Working through a minibinder against a DUF3617 family protein

The target is a DUF3617 family protein from Alphaproteobacteria.

Target sequence: MFGQLRPGTWGIRERGEDRARRVCLRSERDLVQLRHRGQSCRRIVIEDNASAATIQYSCGGSGYGRTSIRRESPDLVQLRTDGFDGGAPFSFEAEGRRVGDCR

Starting binder: QRRSELAREIAERFFESQVKDVEKIAEKGGPDAESELREIMEMFDSLYRFALALGIDVDPLYEKSKEKMKSIYREYERRRKQ

In silico complex, binder last:
Amino acid sequence: MFGQLRPGTWGIRERGEDRARRVCLRSERDLVQLRHRGQSCRRIVIEDNASAATIQYSCGGSGYGRTSIRRESPDLVQLRTDGFDGGAPFSFEAEGRRVGDCR
Amino acid sequence: QRRSELAREIAERFFESQVKDVEKIAEKGGPDAESELREIMEMFDSLYRFALALGIDVDPLYEKSKEKMKSIYREYERRRKQ
Repeated sequence: MFGQLRPGTWGIRERGEDRARRVCLRSERDLVQLRHRGQSCRRIVIEDNASAATIQYSCGGSGYGRTSIRRESPDLVQLRTDGFDGGAPFSFEAEGRRVGDCR
Repeated sequence: QRRSELAREIAERFFESQVKDVEKIAEKGGPDAESELREIMEMFDSLYRFALALGIDVDPLYEKSKEKMKSIYREYERRRKQ
């Protein structure tokens, strides 16, 4: 799935919000670890096919996450992620759309 | 507080998802399946300890999910041997 996404800057908009956060997509972790950005975490690929992926990850004492991503096009994904950022729970859906090149 | 209720819901969702994830890996099979099954079951135990450290009572769900995952793993091993 991830090899079929265009590299670049992606806007990630959480459901119910107007503003998107920008992420430079260099590797799968940039979409998988939205609440644990920049951390090197253990990951297990639960499912990975042409249109969908499900990945669980562990950052030890910094928390855990499980992210499901469905590819609608090389420039558009729908994702859901749940987990803990430290002791702070998170659970949200988001849309990711490629908006340009990374700097 | 209300954050504690969300934390419990997420922990419960993780435990339920682990059983389904173990099923998916076991059904898919392949050369990496055994190591993937061991790793996901190891992460499950780590998640349990993490939940306990947060003060979340997940013991009944943990025990039920762990027994189901062990059953799936034993069946996977039986089929792999013939």

All structures and binding effects here are computed predictions; nothing has been measured.

Round 1 swaps Leu6→Trp and Asp21→Gln in the binder's first helix. Leu6 rests on the target's Pro89, while Asp21 lies against target Ile46 and forms a salt bridge with target Arg66. The variant shows poorer predicted binding, and the starting design stays. It has no reliable placement on the target, so the lost charge pair and the added bulk are both suspects.

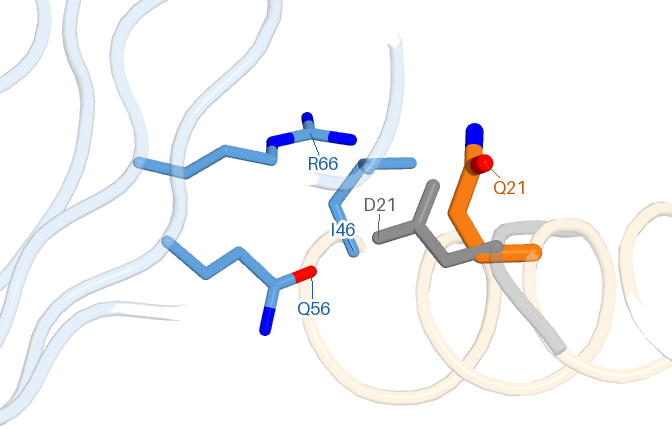
Asp21→Gln near Ile46, Gln56 and Arg66, with the old side chain gray, the new one orange and target residues blue. These views use one predicted model apiece and draw its polar contacts as dashes; the text goes by what most predictions agree on, which may be fewer bonds.

Round 2 tries Ile10→Asn and Phe50→Ile. Ile10 covers target Gly83, Phe84 and Pro89 through Ser91; Phe50, in the second helix, meets Tyr64, Phe84 and Gly86. Predicted recognition is poorer than in the starting design. Asn10 hydrogen-bonds to the target backbone at Gly83 and Phe90, and Ile50 keeps only Tyr64. Those bonds probably cannot repay the lost nonpolar coverage.

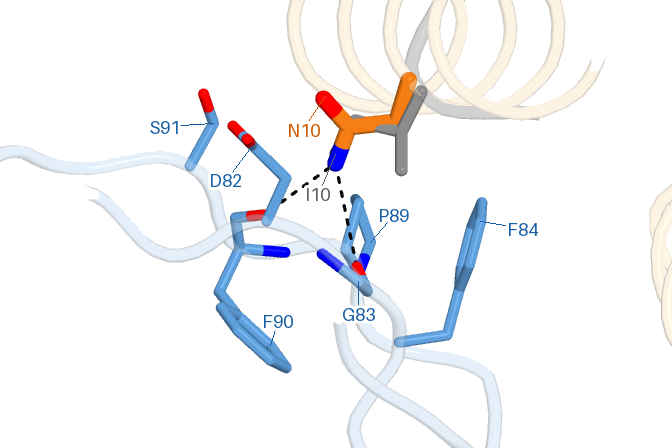
Ile10→Asn beside target Gly83, Phe84, Pro89 and Phe90.

Round 3 brings Lys28→Arg and Ile40→Leu. Lys28 has no lasting contact, and Ile40 touches target Ile44. The computed verdict is improved binding, and both swaps carry forward. Arg28 hydrogen-bonds to the backbone of target Ile46, while Leu40 spans Ile44 and Ile46. Either could help, since arginine suits exposed backbone carbonyls and leucine suits an aliphatic patch.

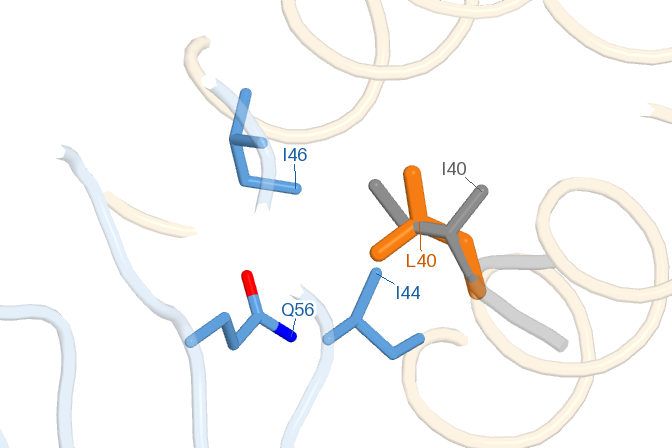
Ile40→Leu beside target Ile44, Ile46 and Gln56.

Round 4 combines Glu36→Arg, Glu42→Pro, Met43→Glu and Ser46→Asp. Glu36 grazes target Ile44, Glu42 pairs with Arg42, Met43 lies across Ile44 and Gln56 through Ser58, and Ser46 touches Tyr64. By the model's reckoning, this is a weaker binder than the best design so far. Arg36 finds the target's Ile46 backbone, and both new acids pair with Arg42, but the binder's earlier bridges to it vanish. Position 43 also loses most of its packing, and proline probably strains the helix.

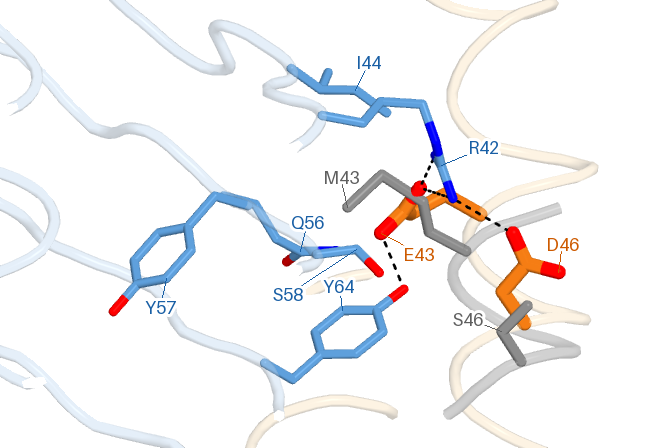
Met43→Glu and Ser46→Asp near target Arg42, Ile44, Gln56 and Tyr64.

Round 5 tests Arg28→Gln and Glu39→Lys. Arg28 bonds to the target's Ile46 backbone; Glu39 touches Ile44 and bridges to Arg42. Once these swaps are made, the modelled interaction is essentially preserved, and neither is kept. Gln28 only brushes the target, while Lys39 still lies against Arg42 and Ile44. Both lost polar links look dispensable, though a new bond from binder Glu36 to the target's Val45 backbone may compensate.

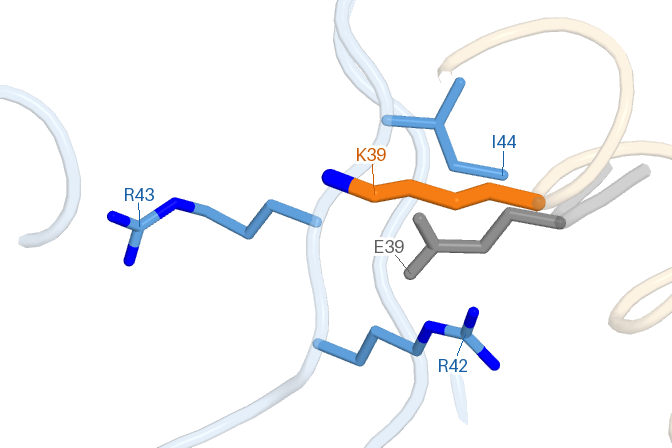
Glu39→Lys beside target Arg42, Arg43 and Ile44.

Round 6 makes Lys24→Glu and Leu40→Pro. Lys24 touches target Ile46 and pairs with Glu47, and Leu40 covers Ile44 and Ile46. The variant shows far poorer predicted binding, with no dependable docking. Glu24 would face a like charge and Pro40 would disrupt the second helix, so either could be responsible.

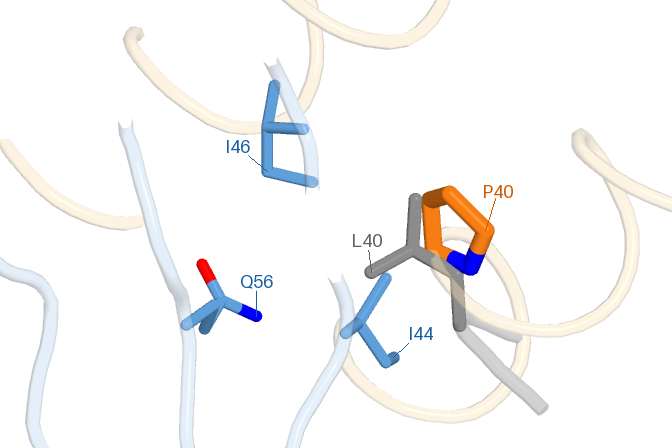
Leu40→Pro near target Ile44, Ile46 and Gln56.

Round 7 tries Ala7→Gly and Glu42→Lys. Ala7 sits against target Phe84 and Pro89, and binder Glu42 pairs with target Arg42. Predicted recognition about equals that of the best design so far, which stays. Gly7 makes only glancing contact and Lys42 no persistent contact, suggesting that neither the methyl group nor this salt bridge contributes much.

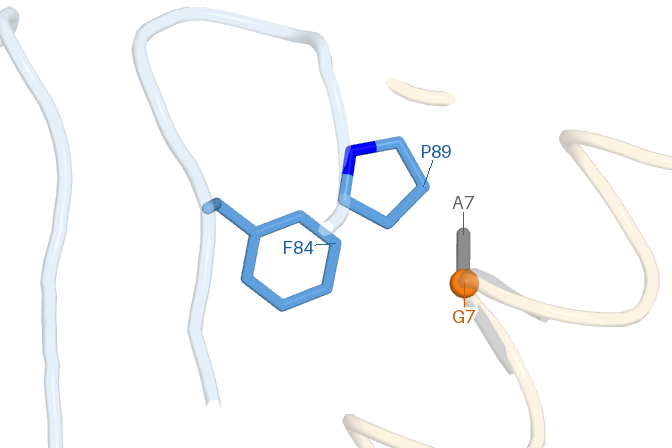
Ala7→Gly beside target Phe84 and Pro89.

Round 8 combines Ala7→Val, Asp21→Glu, Glu39→Arg and Phe50→Asn. Ala7 touches target Phe84 and Pro89, Asp21 and Glu39 pair with Arg66 and Arg42 respectively, and Phe50 meets Gly63, Tyr64 and Phe84. The computed verdict is sharply reduced binding. No trustworthy complex emerges, so blame is hard to assign, but putting polar asparagine against the target's aromatic rings is one plausible cost.

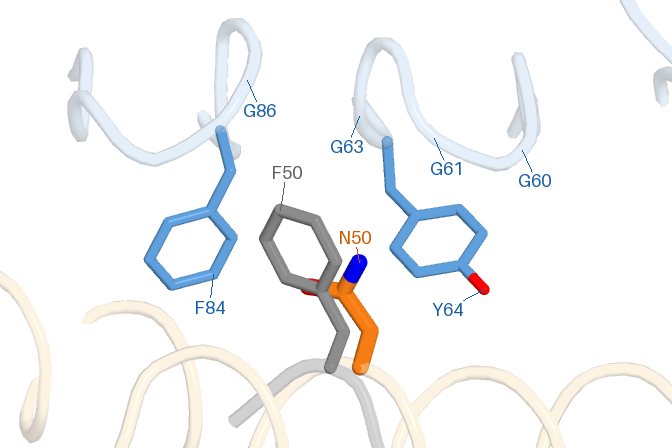
Phe50→Asn near target Gly63, Tyr64, Phe84 and Gly86.

Round 9 swaps Ile10→Phe and Lys24→His. Ile10 occupies the target's Phe84 and Pro89 patch, and Lys24 contacts Ile46 and Glu47. The model reckons this about as good a binder as the best design so far, and it is not kept. Phe10 covers much the same patch, though binder Leu6 and Ala7 lose Pro89. His24 trades the salt bridge for a bond to the target's Ile46 backbone. The gains and losses seem to cancel.

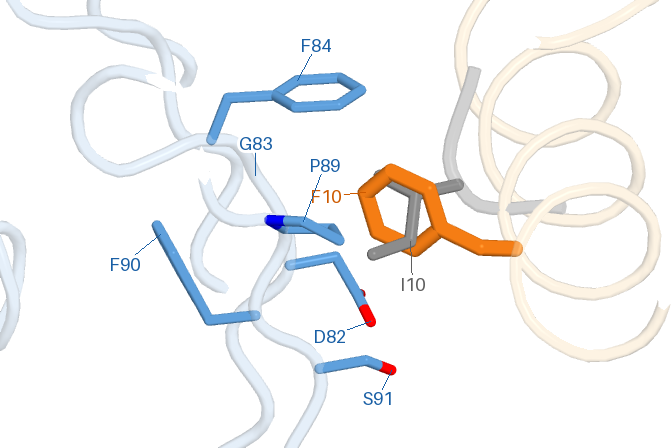
Ile10→Phe among target Asp82, Gly83, Phe84, Pro89 and Ser91.

Round 10 introduces Met43→Trp and Leu47→Trp. Met43 lies on target Ile44 and Gln56 through Ser58, and Leu47 on Tyr64. With both swaps made, the predicted interaction is strengthened, and they carry forward. Trp43 holds the methionine's contacts and adds target Arg42, while Trp47 extends to Phe84. Broad rings probably cover these strands more fully, although their separate contributions are unknown.

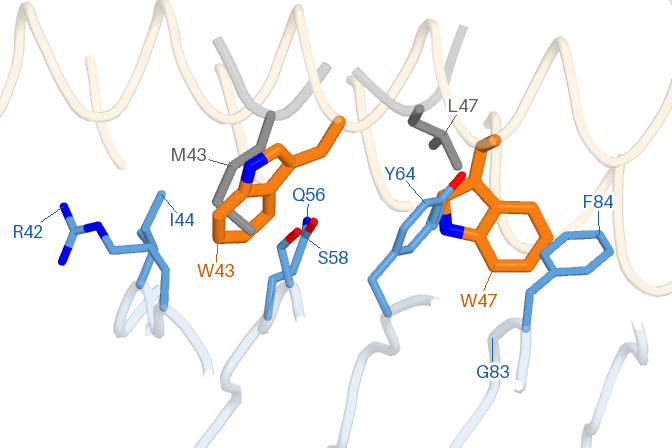
Met43→Trp and Leu47→Trp near target Arg42, Ile44, Gln56, Tyr64 and Phe84.

Round 11 makes Trp43→Asp and Trp47→Leu. Trp43 spans target Arg42, Ile44 and Gln56 through Ser58; Trp47 meets Tyr64 and Phe84. The variant shows much poorer predicted binding. Asp43 is left with just a salt bridge to Arg42, and Leu47 with Phe84. Earlier designs managed with Leu47, so the likelier cause is a short, charged residue replacing the broad cover at 43.

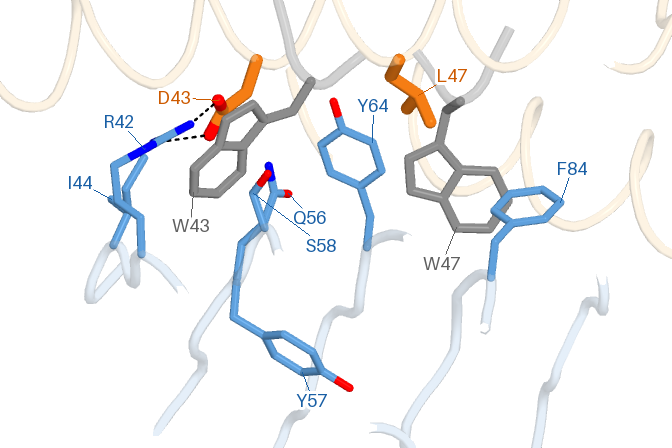
Trp43→Asp and Trp47→Leu near target Arg42, Ile44, Gln56, Tyr64 and Phe84.

Round 12 tests Asp21→Glu and Arg28→Gln. Asp21 touches target Ile46, hydrogen-bonds to Gln56 and pairs with Arg66, while Arg28 now bonds to the Val45 backbone. Predicted recognition is far poorer than in the best design so far, and the binder finds no convincing position. Gln28 was tolerated in round 5, which points toward Glu21: the charge is unchanged, but the longer side chain may not fit.

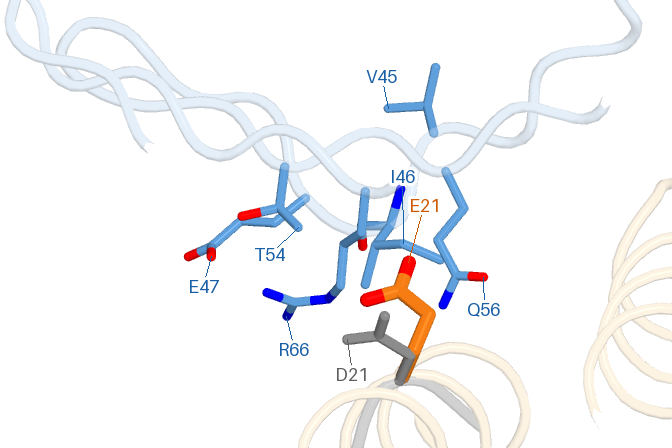
Asp21→Glu, laid onto the earlier design's pose, near target Ile46, Gln56 and Arg66.

Round 13 tries Arg13→His and Trp47→Ser. Arg13 pairs with target Asp82 but sits near the like-charged Arg80, and Trp47 touches Tyr64 and Phe84. The computed verdict is roughly unchanged binding, so neither swap stays. His13 rests against Arg80 and Asp82, while Ser47 retains Tyr64. Relief from repulsion may offset the losses, or the large ring at 47 may simply matter little.

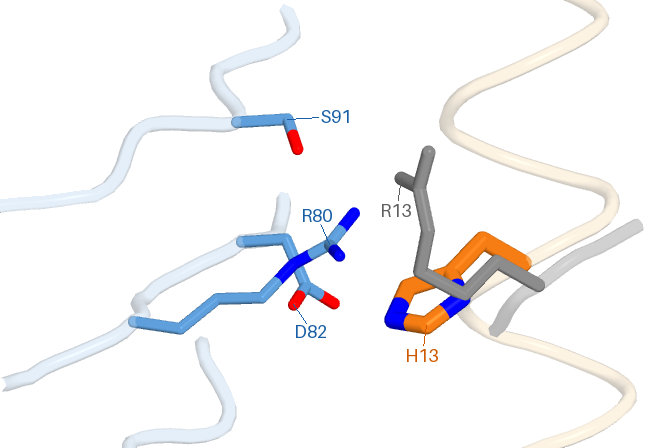
Arg13→His beside target Arg80, Asp82 and Ser91.

Round 14 combines Arg3→Gln, Phe14→Trp, Glu36→Asp and Ser46→Gly. Arg3 has no regular partner, Phe14 and Ser46 touch target Tyr64, and Glu36 touches Ile44. By the model's reckoning, this binds more strongly than the best design so far, and all four carry forward. Trp14 reaches target Asp82, Phe84 and Pro89, whereas Gln3 stays clear, Asp36 keeps Ile44 and Gly46 skims Tyr64. The larger ring is the likeliest contributor, though it is not tested alone.

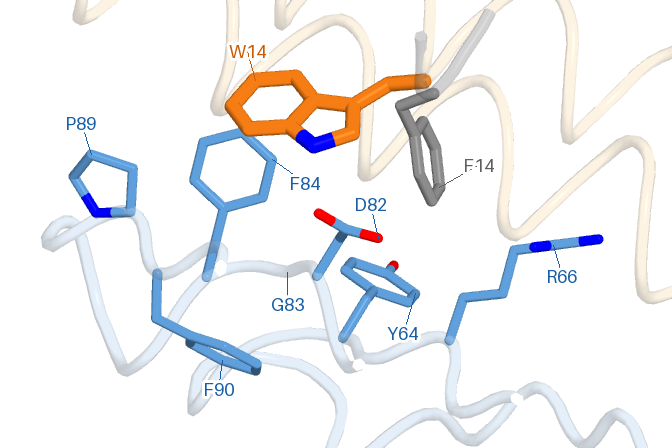
Phe14→Trp among target Tyr64, Asp82, Phe84 and Pro89.

Round 15 swaps Ala11→Leu and, in the third helix, Glu67→Lys. Neither old residue contacts the target consistently. Once they are replaced, the predicted interaction is strengthened, and both swaps are kept. Leu11 reaches target Phe84 while Lys67 stays off the interface, and binder Gln3 and Leu6 settle onto Pro89. The added nonpolar packing probably outweighs the hydrogen bonds lost to target Gln56.

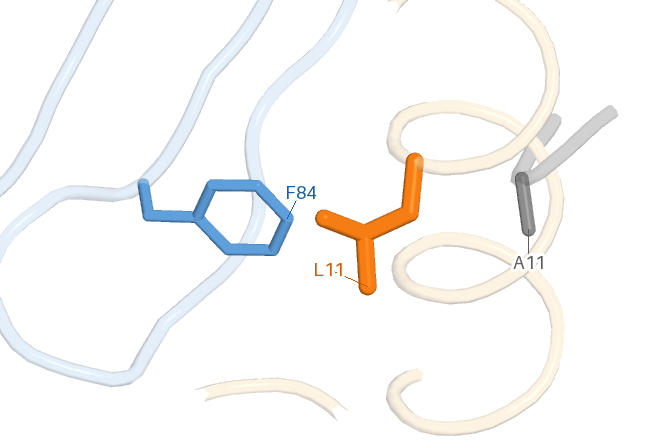
Ala11→Leu beside target Phe84.

Round 16 brings Ser17→Leu and Phe50→Ile. Ser17 grazes target Arg66, and Phe50 now touches Phe84 and Gly87. The variant shows better predicted binding and becomes the best design so far. Leu17 lies along Arg66, whose aliphatic stem can make a good partner, and Ile50 contacts Tyr64 and Phe84. Ile50 also appeared in round 2's loss, so either Asn10 was the problem there or the changed surroundings now suit isoleucine.

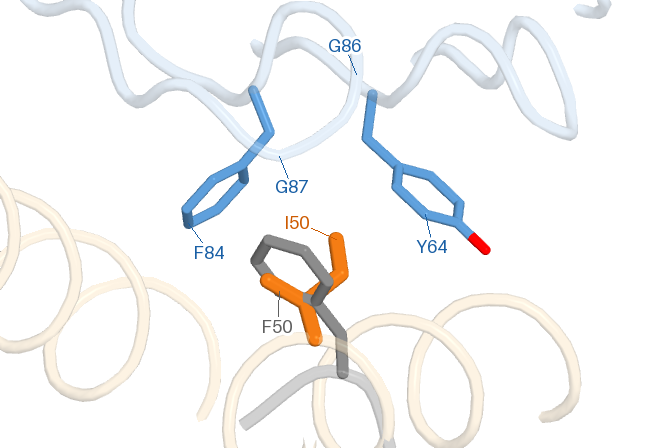
Phe50→Ile near target Tyr64, Phe84, Gly86 and Gly87.

Round 17 tests Leu11→Phe and Asp21→His. Leu11 touches target Phe84, while Asp21 touches Ile46 and pairs with Arg66. Predicted recognition is poorer than in the best design so far. Phe11 keeps Phe84, and His21 contacts Ile46 and Arg66 and hydrogen-bonds to Gln56, but the salt bridge is gone. That loss is a plausible cause, although the bulkier Phe11 cannot be excluded.

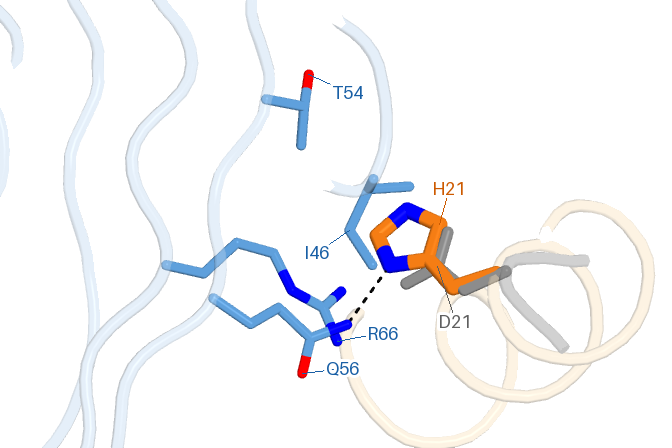
Asp21→His near target Ile46, Gln56 and Arg66.

Round 18 makes Gln3→Trp and Trp14→Lys. Gln3 touches target Pro89; Trp14 now covers Tyr64 through Arg66 and Asp82 through Phe84, hydrogen-bonding to Asp82. The computed verdict is greatly reduced binding. Trp3 adds target Ala88, but Lys14 manages only a hydrogen bond to Gln56. Removing the ring probably leaves a gap over the target's glycines, while adding positive charge near Arg66.

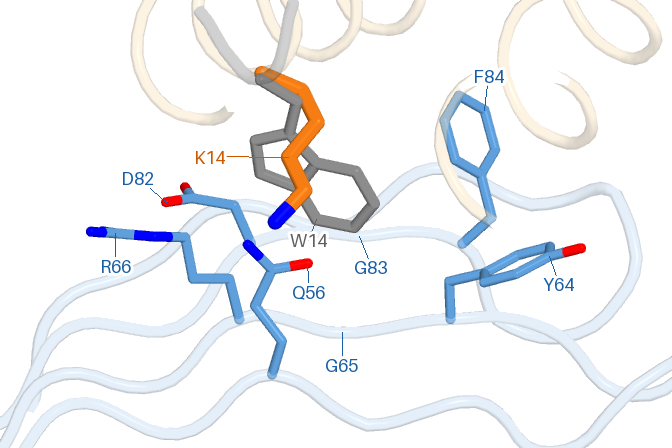
Trp14→Lys among target Gln56, Tyr64, Arg66, Asp82 and Phe84.

Round 19 tries Glu39→Gln and Leu54→Phe. Glu39 lies against target Arg42 and Ile44, and Leu54 just brushes Gly87. The model rates this about as good a binder as the best design so far, which stays. Gln39 keeps its contacts and hydrogen-bonds to Arg42, while Phe54 only skims Phe84, Gly87 and Pro89. Both positions seem too peripheral for these swaps to matter.

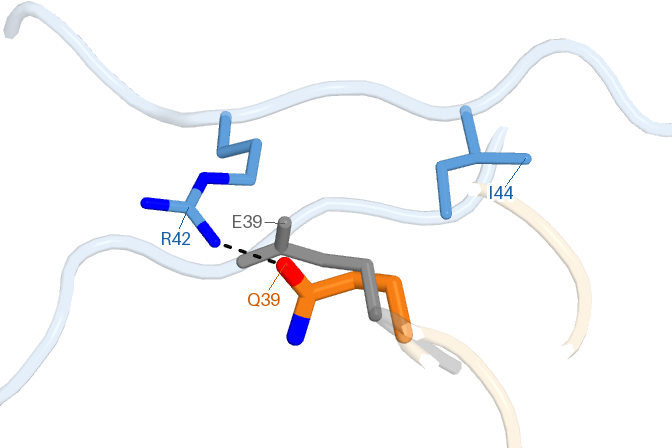
Glu39→Gln beside target Arg42 and Ile44.

The overall best is the round 16 design, which carries the swaps from rounds 3, 10, 14, 15 and 16. It is predicted to bind far better than the start, with a confidently modelled interface.

Final binder: QRQSELAREILERWFELQVKDVEKIAERGGPDAESDLRELMEWFDGWYRIALALGIDVDPLYEKSKKKMKSIYREYERRRKQ

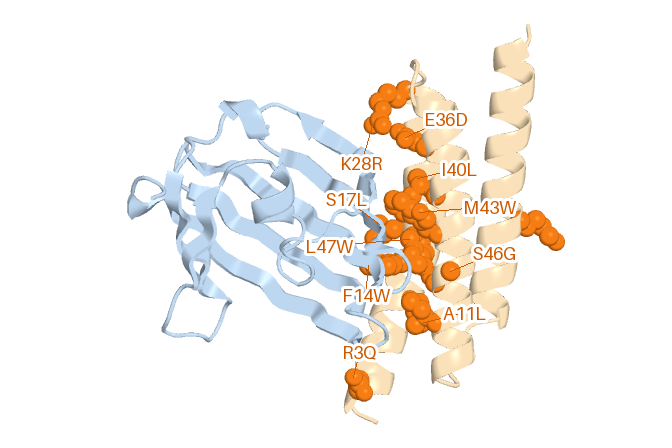
The whole final complex, with the target pale blue, the binder pale orange and side chains that differ from the start as orange spheres.

The predictions favor broad, mostly nonpolar coverage of the target's strands. That means tryptophan at binder position 14, over target Gly65, Gly83 and their neighbors, and at 43, across target Arg42, Ile44 and Gln56 through Ser58. They favor hydrophobic residues at 10, 11 and 50 around target Phe84, with leucine at 17 against Arg66 and at 40 against Ile44. Among the charged contacts, Asp21 opposite target Arg66 has the best case: every variant replacing it is predicted to bind worse, though each carries other swaps too.

Binder positions 13, 28, 39, 42, 47 and 54 look more forgiving. The predictions argue against proline in the second helix, charged residues at 14 or 43, asparagine at 10 or 50, and possibly an acid at 24 facing target Glu47. In these models, a new salt bridge or hydrogen bond seldom makes up for lost packing at the center of the interface.